Scientist: A glutamate stands out among the lysines and hydrophobic residues of this site on the archaeal kinase binding protein CGI-121, where it meets the CDR3 loop of a nanobody.

The target sequence is: MIILFLKCRKPINKEIVERYKKIQVIDSRNLLCEEHLRYAIEQAKKAFERNQNISKDFFIEVVVRASAQNQIKKAFEIFGLRNSYEVAVFGEEIPKELIKEHGCEEMKITPDEERLRRVKKVFNVTDKEIATRKLSEKEALLGIIRERMALAFAE

The starting nanobody is: EVQLVESGGGLVQPGGSLRLSCAASGRTDSPDAMGWFRQAPGKGRELVASIYIYFAGTYYPDSVEGRFTISRDNAKRMVYLQMNSLRAEDTAVYYCAALKYRRGGVEVDYWGQGTQVTVSS

Predicted structure:
């Protein structure tokens, strides 16, 4: 599985995704870190193995899992492309034409203060919850998000 | 192809209830979900409920959650929208829709003709 994070000079919109059959492209602004996405990929694999998937498409299931939502519409409200300058690409190929057309350069997801604040708001995580973990803010938030992913599909 | 026909619209007082029905006919291939959209005058269509065909689950936006309930009867090929505690803001044409989930998001494959719901005192 190839995973690539891009910062682009020209925005990317959802229509572009259908030109590529072997990848998914999501808006990465609400993604905490690479491990957040990798965990979602593993959860989607397990969901298909266990017949717990809510989508026929693996790439859609990854978006659902990453969002900690059990509703596809809500998952795309969090991670769907919407005039997006920061994107994550995952799948079986590198979209060279997309990268060139949109002036994209590879980036790392860095959990700076603004991203942490944004992700806490999106996932409805309080500072009190984070403080109880006795971990760095990033590590605590990642753990809470992973728990929310599991709880979204409990029962 | 699927043909979708809505019924059950009408005039109702604020606080009232209405039940919309959507009959599906045509080909036997199924969508990923069925949904209800509404369009108020001068506005775009907004999704107000959806129900998965192959999996358990429903979706409602905050504006109608707790007031609207989508359900379906597979044997009759019917989809229903129960609307309770209606408000003037719910006045719109309501459309039944067959939905596909694609890697770019939720798309509508087929629309019904629409049924008018008017909430006025």

Numbering is sequential along each chain, with no antibody scheme. How do the two meet?

Colleague: The binder's CDR3 reaches that glutamate, target E18, and the residues around it. CDR2 lies against two target stretches, N53 to K56 and Q71 to K74. All structures and binding outcomes here are predictions, with no measured affinities behind them. Each trial makes a change to the best design so far, the parent.

Scientist: What does Y59->H do in the binder's CDR2?

Colleague: Predicted binding is about the same, so the parent stays. The tyrosine lies against target Q71, K73 and K74 and hydrogen bonds to E77. Histidine keeps only Q71, and the backbone of binder T58 loses its hydrogen bond to that residue. The lost contacts apparently add little on balance.

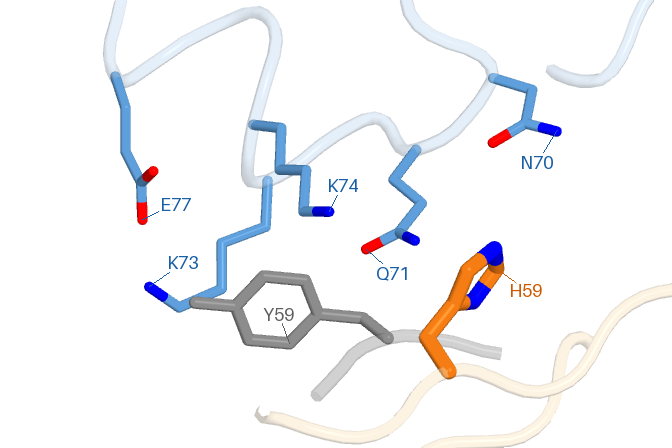
Y59->H near target N70, Q71, K73, K74 and E77, with the old side chain gray, the new one orange and target residues blue. Dashes in these pictures mark polar contacts in a single prediction; the text goes by what most predictions agree on, which may be fewer bonds.

Scientist: And V106->P, in CDR3?

Colleague: It is predicted to improve binding and is carried forward. Valine contacts target K73, while proline reaches both K73 and F76, although binder R103 stops packing against target Q24. Proline's ring may suit the aromatic F76, and its restricted backbone may steady the loop.

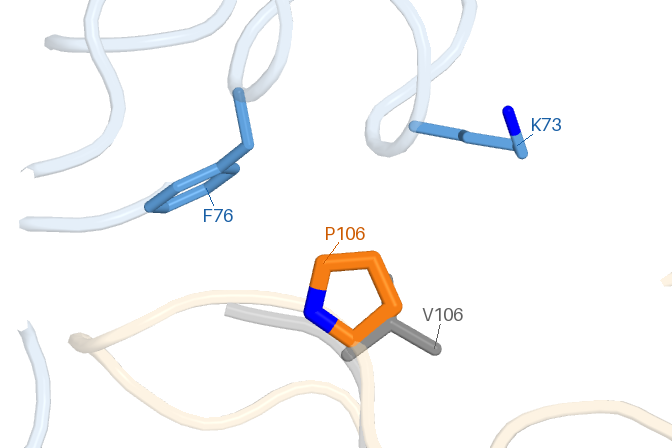
V106->P beside target K73 and F76.

Scientist: What about R103->Y in the same loop?

Colleague: That is predicted to impair binding severely. The arginine hydrogen bonds to the backbone of target V17, Y20 and I23, rests against V17, D57 and F59, and forms salt bridges with E18 and D57. With tyrosine, the binder cannot be placed reliably. A rigid ring with one hydroxyl probably cannot replace arginine's several hydrogen bond donors.

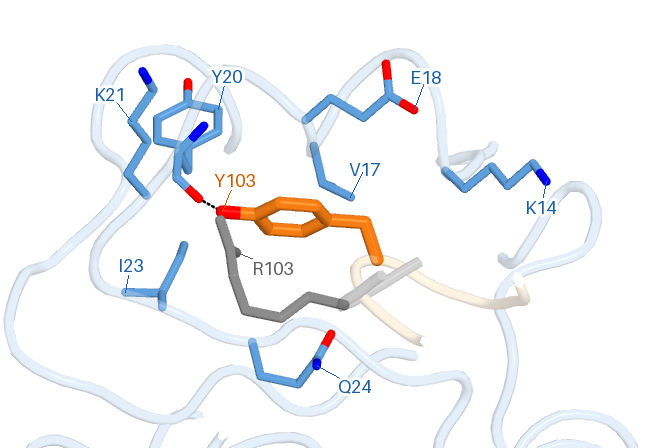
R103->Y with target residues including V17, E18, Y20 and I23.

Scientist: How does G105->Y fare, two residues along?

Colleague: Predicted binding is greatly impaired, so glycine stays. It only grazes target F76 in the parent, and the tyrosine variant has no dependable bound arrangement. The loop may need glycine's small size or its backbone freedom here.

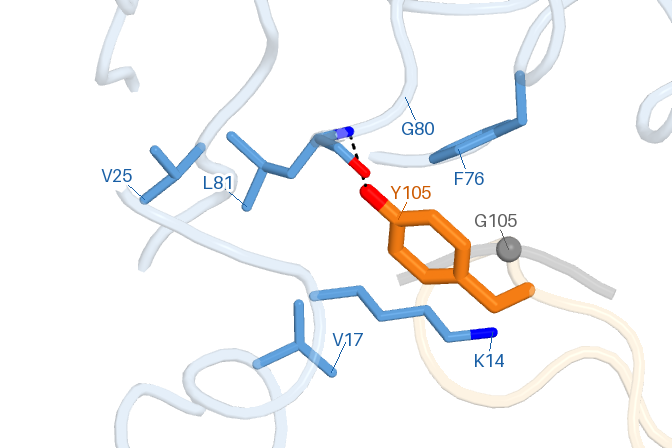
G105->Y with target residues including K14, V17, V25 and F76.

Scientist: What happens with R102->N, also in CDR3?

Colleague: The change is predicted to impair binding and is dropped. Both residues make only glancing contact with target E18, I60 and F76, and binder R103 regains its packing against target Q24. The contacts don't explain the result, though losing a positive charge near E18 could matter.

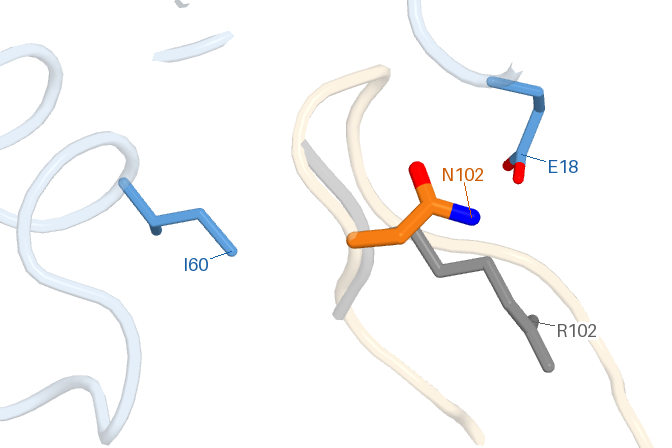
R102->N near target E18 and I60.

Scientist: Over in CDR2, what does F55->W do?

Colleague: It impairs predicted binding. The binder's phenylalanine lies along the target loop of N53, I54, S55 and K56. Tryptophan keeps only I54 and picks up N70, while the salt bridge from binder D32 to target K56 disappears. The larger ring seems to fit this loop less well.

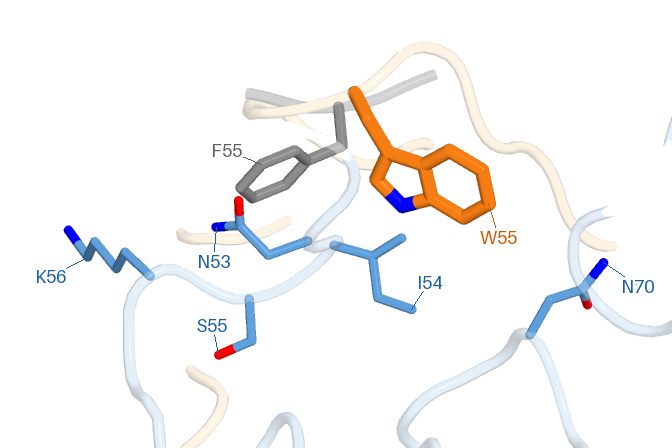
F55->W with target N53, I54, S55, K56 and N70.

Scientist: And Y52->H, earlier in CDR2?

Colleague: Predicted binding hardly moves, and the parent keeps its tyrosine. That residue hydrogen bonds to the backbone of target I72, whereas histidine packs against I72. One interaction may roughly compensate for the other.

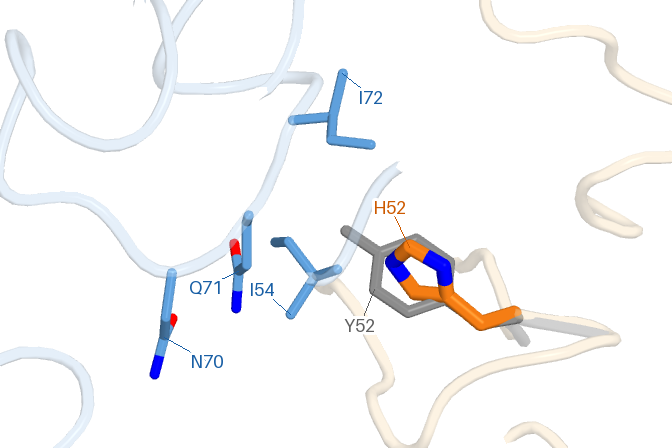
Y52->H near target I54, N70, Q71 and I72.

Scientist: Back at binder position 59, what about Y59->E?

Colleague: Glutamate is predicted to improve binding, and this becomes the parent. It gives up tyrosine's packing against target K73 and K74, keeps Q71, and gains a hydrogen bond to the backbone of I72. Histidine also sheds that packing but brings no benefit, so the gain plausibly comes from the new bond or from a negative charge near the lysines, though no salt bridge appears.

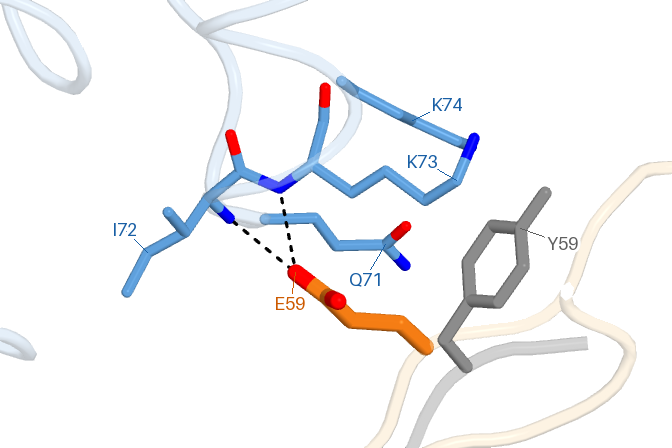
Y59->E beside target Q71, I72, K73 and K74.

Scientist: How does F55->Q compare with that parent?

Colleague: Binding is predicted to be impaired. Where phenylalanine spans target N53 to K56, glutamine touches only I54. Taken with tryptophan, this suggests that the loop favors a flat, nonpolar side chain of about phenylalanine's size.

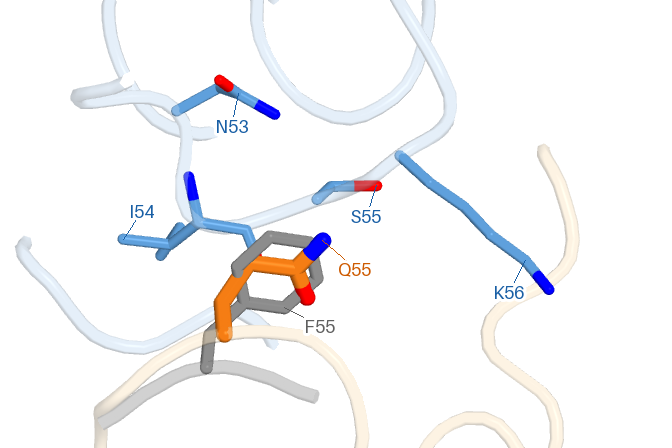
F55->Q with the target loop from N53 to K56.

Scientist: What does R103->L do in CDR3?

Colleague: It sharply impairs predicted binding, and no trustworthy pose emerges. Leucine is hydrophobic like arginine's stem, but its side chain cannot hydrogen bond to the backbone of target V17, Y20 and I23 or pair with E18. Hydrophobic bulk alone appears insufficient.

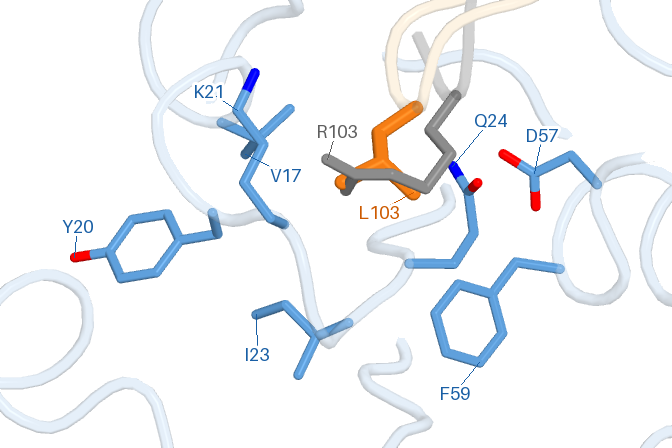
R103->L with target residues including V17, Y20, I23, D57 and F59.

Scientist: And P31->M, in CDR1?

Colleague: This change is predicted to improve binding, so it joins the parent. Neither proline nor methionine makes a lasting contact with the target, which leaves the gain unexplained. An effect on the shape of CDR1 is possible.

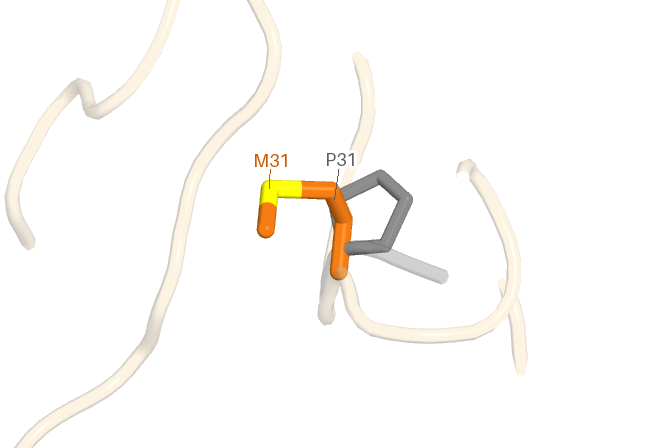
P31->M, with no target residue close enough to be drawn.

Scientist: What comes of G104->Q in CDR3?

Colleague: It is predicted to impair binding. Glycine only brushes the target, while glutamine packs against target K14 and V17 and hydrogen bonds to Q24 and the backbone of V25. Binder D32 also regains its salt bridge to target K56. However, binder R103 loses its contacts with target V17 and its backbone hydrogen bond to E18, picking up contacts with K21 and Q24. Disturbing that arginine may cost more than the added contacts return.

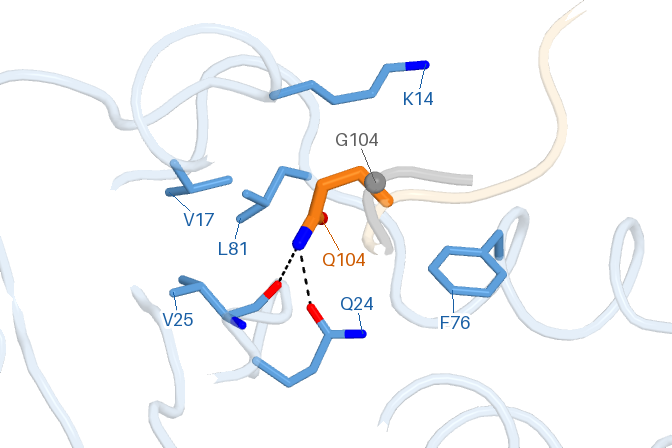
G104->Q with target residues including K14, V17, Q24 and V25.

Scientist: What about A56->P in CDR2?

Colleague: Predicted binding is essentially unchanged, and alanine stays. It just skims target I54, and proline has no consistent contact, so there seems to be little at stake in this swap.

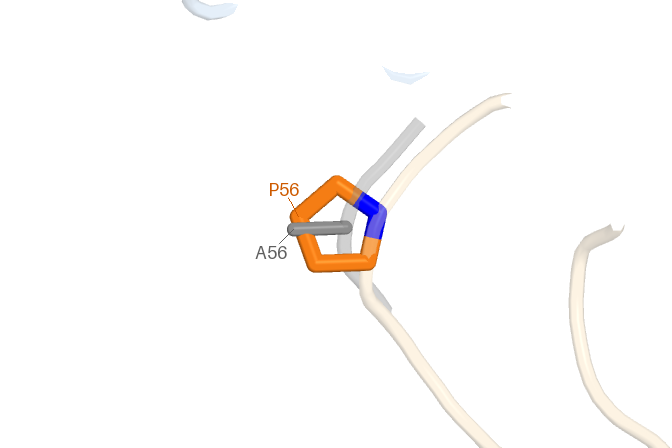
A56->P, with no target residue near enough to show.

Scientist: How does Y101->F fare in CDR3?

Colleague: It improves predicted binding and is kept. Both rings rest against target I72. Elsewhere, binder D32 gains the salt bridge to target K56, binder E59 packs against target K73, and binder P106 reaches target I72. Removing the hydroxyl may let the binder settle more closely around this hydrophobic spot.

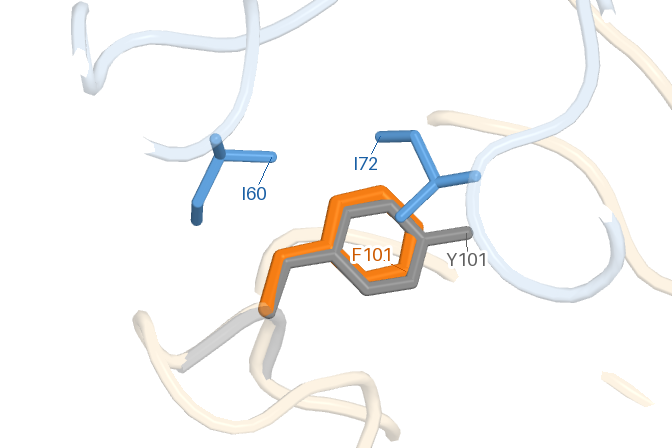
Y101->F beside target I60 and I72.

Scientist: And R103->N?

Colleague: Asparagine is predicted to impair binding greatly. It keeps the packing against target V17, the bond to the I23 backbone and its own backbone bonds to E18 and Q24, and adds a side-chain bond to Q24. But it loses the bonds to the V17 and Y20 backbone and the packing against D57 and F59. Binder E107 also ends up near the like-charged target E18. Together with tyrosine and leucine, this suggests that the position needs arginine's combination of reach, donors and charge.

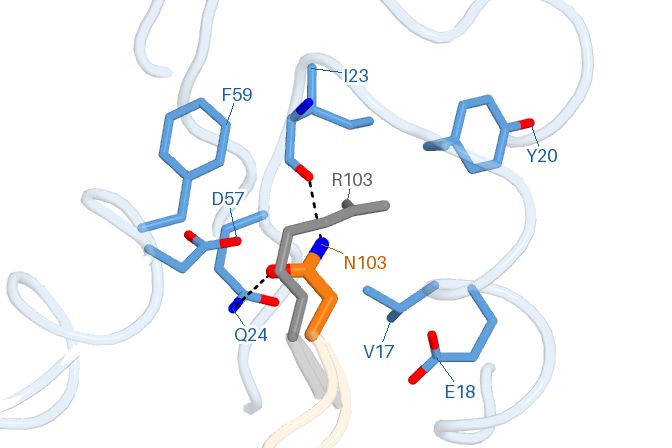
R103->N with target V17, E18, Y20, I23, Q24, D57 and F59.

Scientist: What does G105->N do?

Colleague: Predicted binding is heavily impaired. Glycine lightly touches target F76, and with asparagine the binder has no reliable placement. Since a modest polar residue shares tyrosine's fate, the position may have no room for a side chain, or may need a backbone shape that favors glycine.

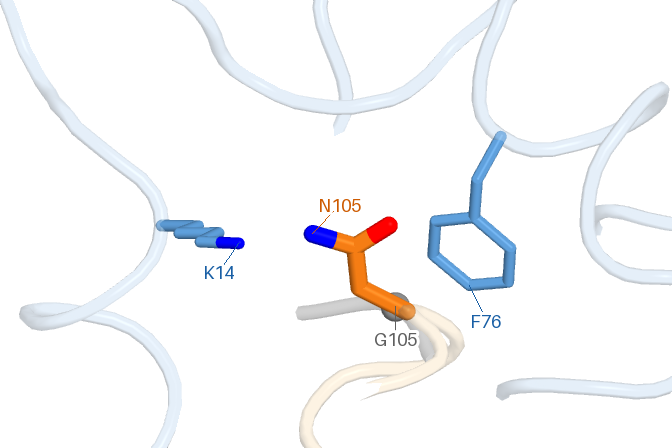
G105->N laid onto the parent's pose, with target K14 and F76.

Scientist: Which design comes out best overall?

Colleague: The one carrying P31->M/Y59->E/Y101->F/V106->P. Together these changes are predicted to improve binding greatly over the start, and the interface is modelled with confidence.

Its sequence is: EVQLVESGGGLVQPGGSLRLSCAASGRTDSMDAMGWFRQAPGKGRELVASIYIYFAGTEYPDSVEGRFTISRDNAKRMVYLQMNSLRAEDTAVYYCAALKFRRGGPEVDYWGQGTQVTVSS

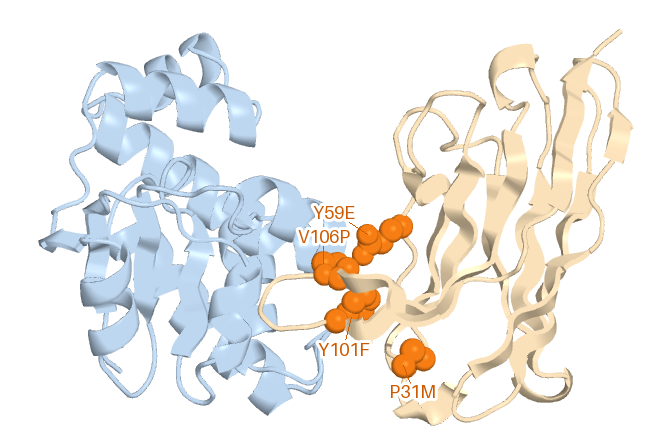
The final complex, with the target pale blue, the binder pale orange and the side chains that differ from the start as orange spheres.

Scientist: So what does this target want from a binder?

Colleague: The predictions favor an arginine at binder position 103, long enough to lie against target D57 and F59 while hydrogen bonding to the backbone of V17, Y20 and I23. Around it, they favor keeping binder R102, G104 and G105. The target's hydrophobic I72 and F76 suit nonpolar rings, with binder F101 against I72 and binder P106 against both. In CDR2, they favor phenylalanine at 55 along the target's N53 to K56 loop, and glutamate at 59 bonding to the backbone of target I72 and K73. Methionine is preferred to proline at binder 31 for no visible reason, while histidine at 52 and proline at 56 are tolerated.

They argue against replacing binder R103, adding side chains to the two glycines after it, or trading binder F55 for something larger or more polar. Extra contacts are not expected to help if they pull R103 out of place.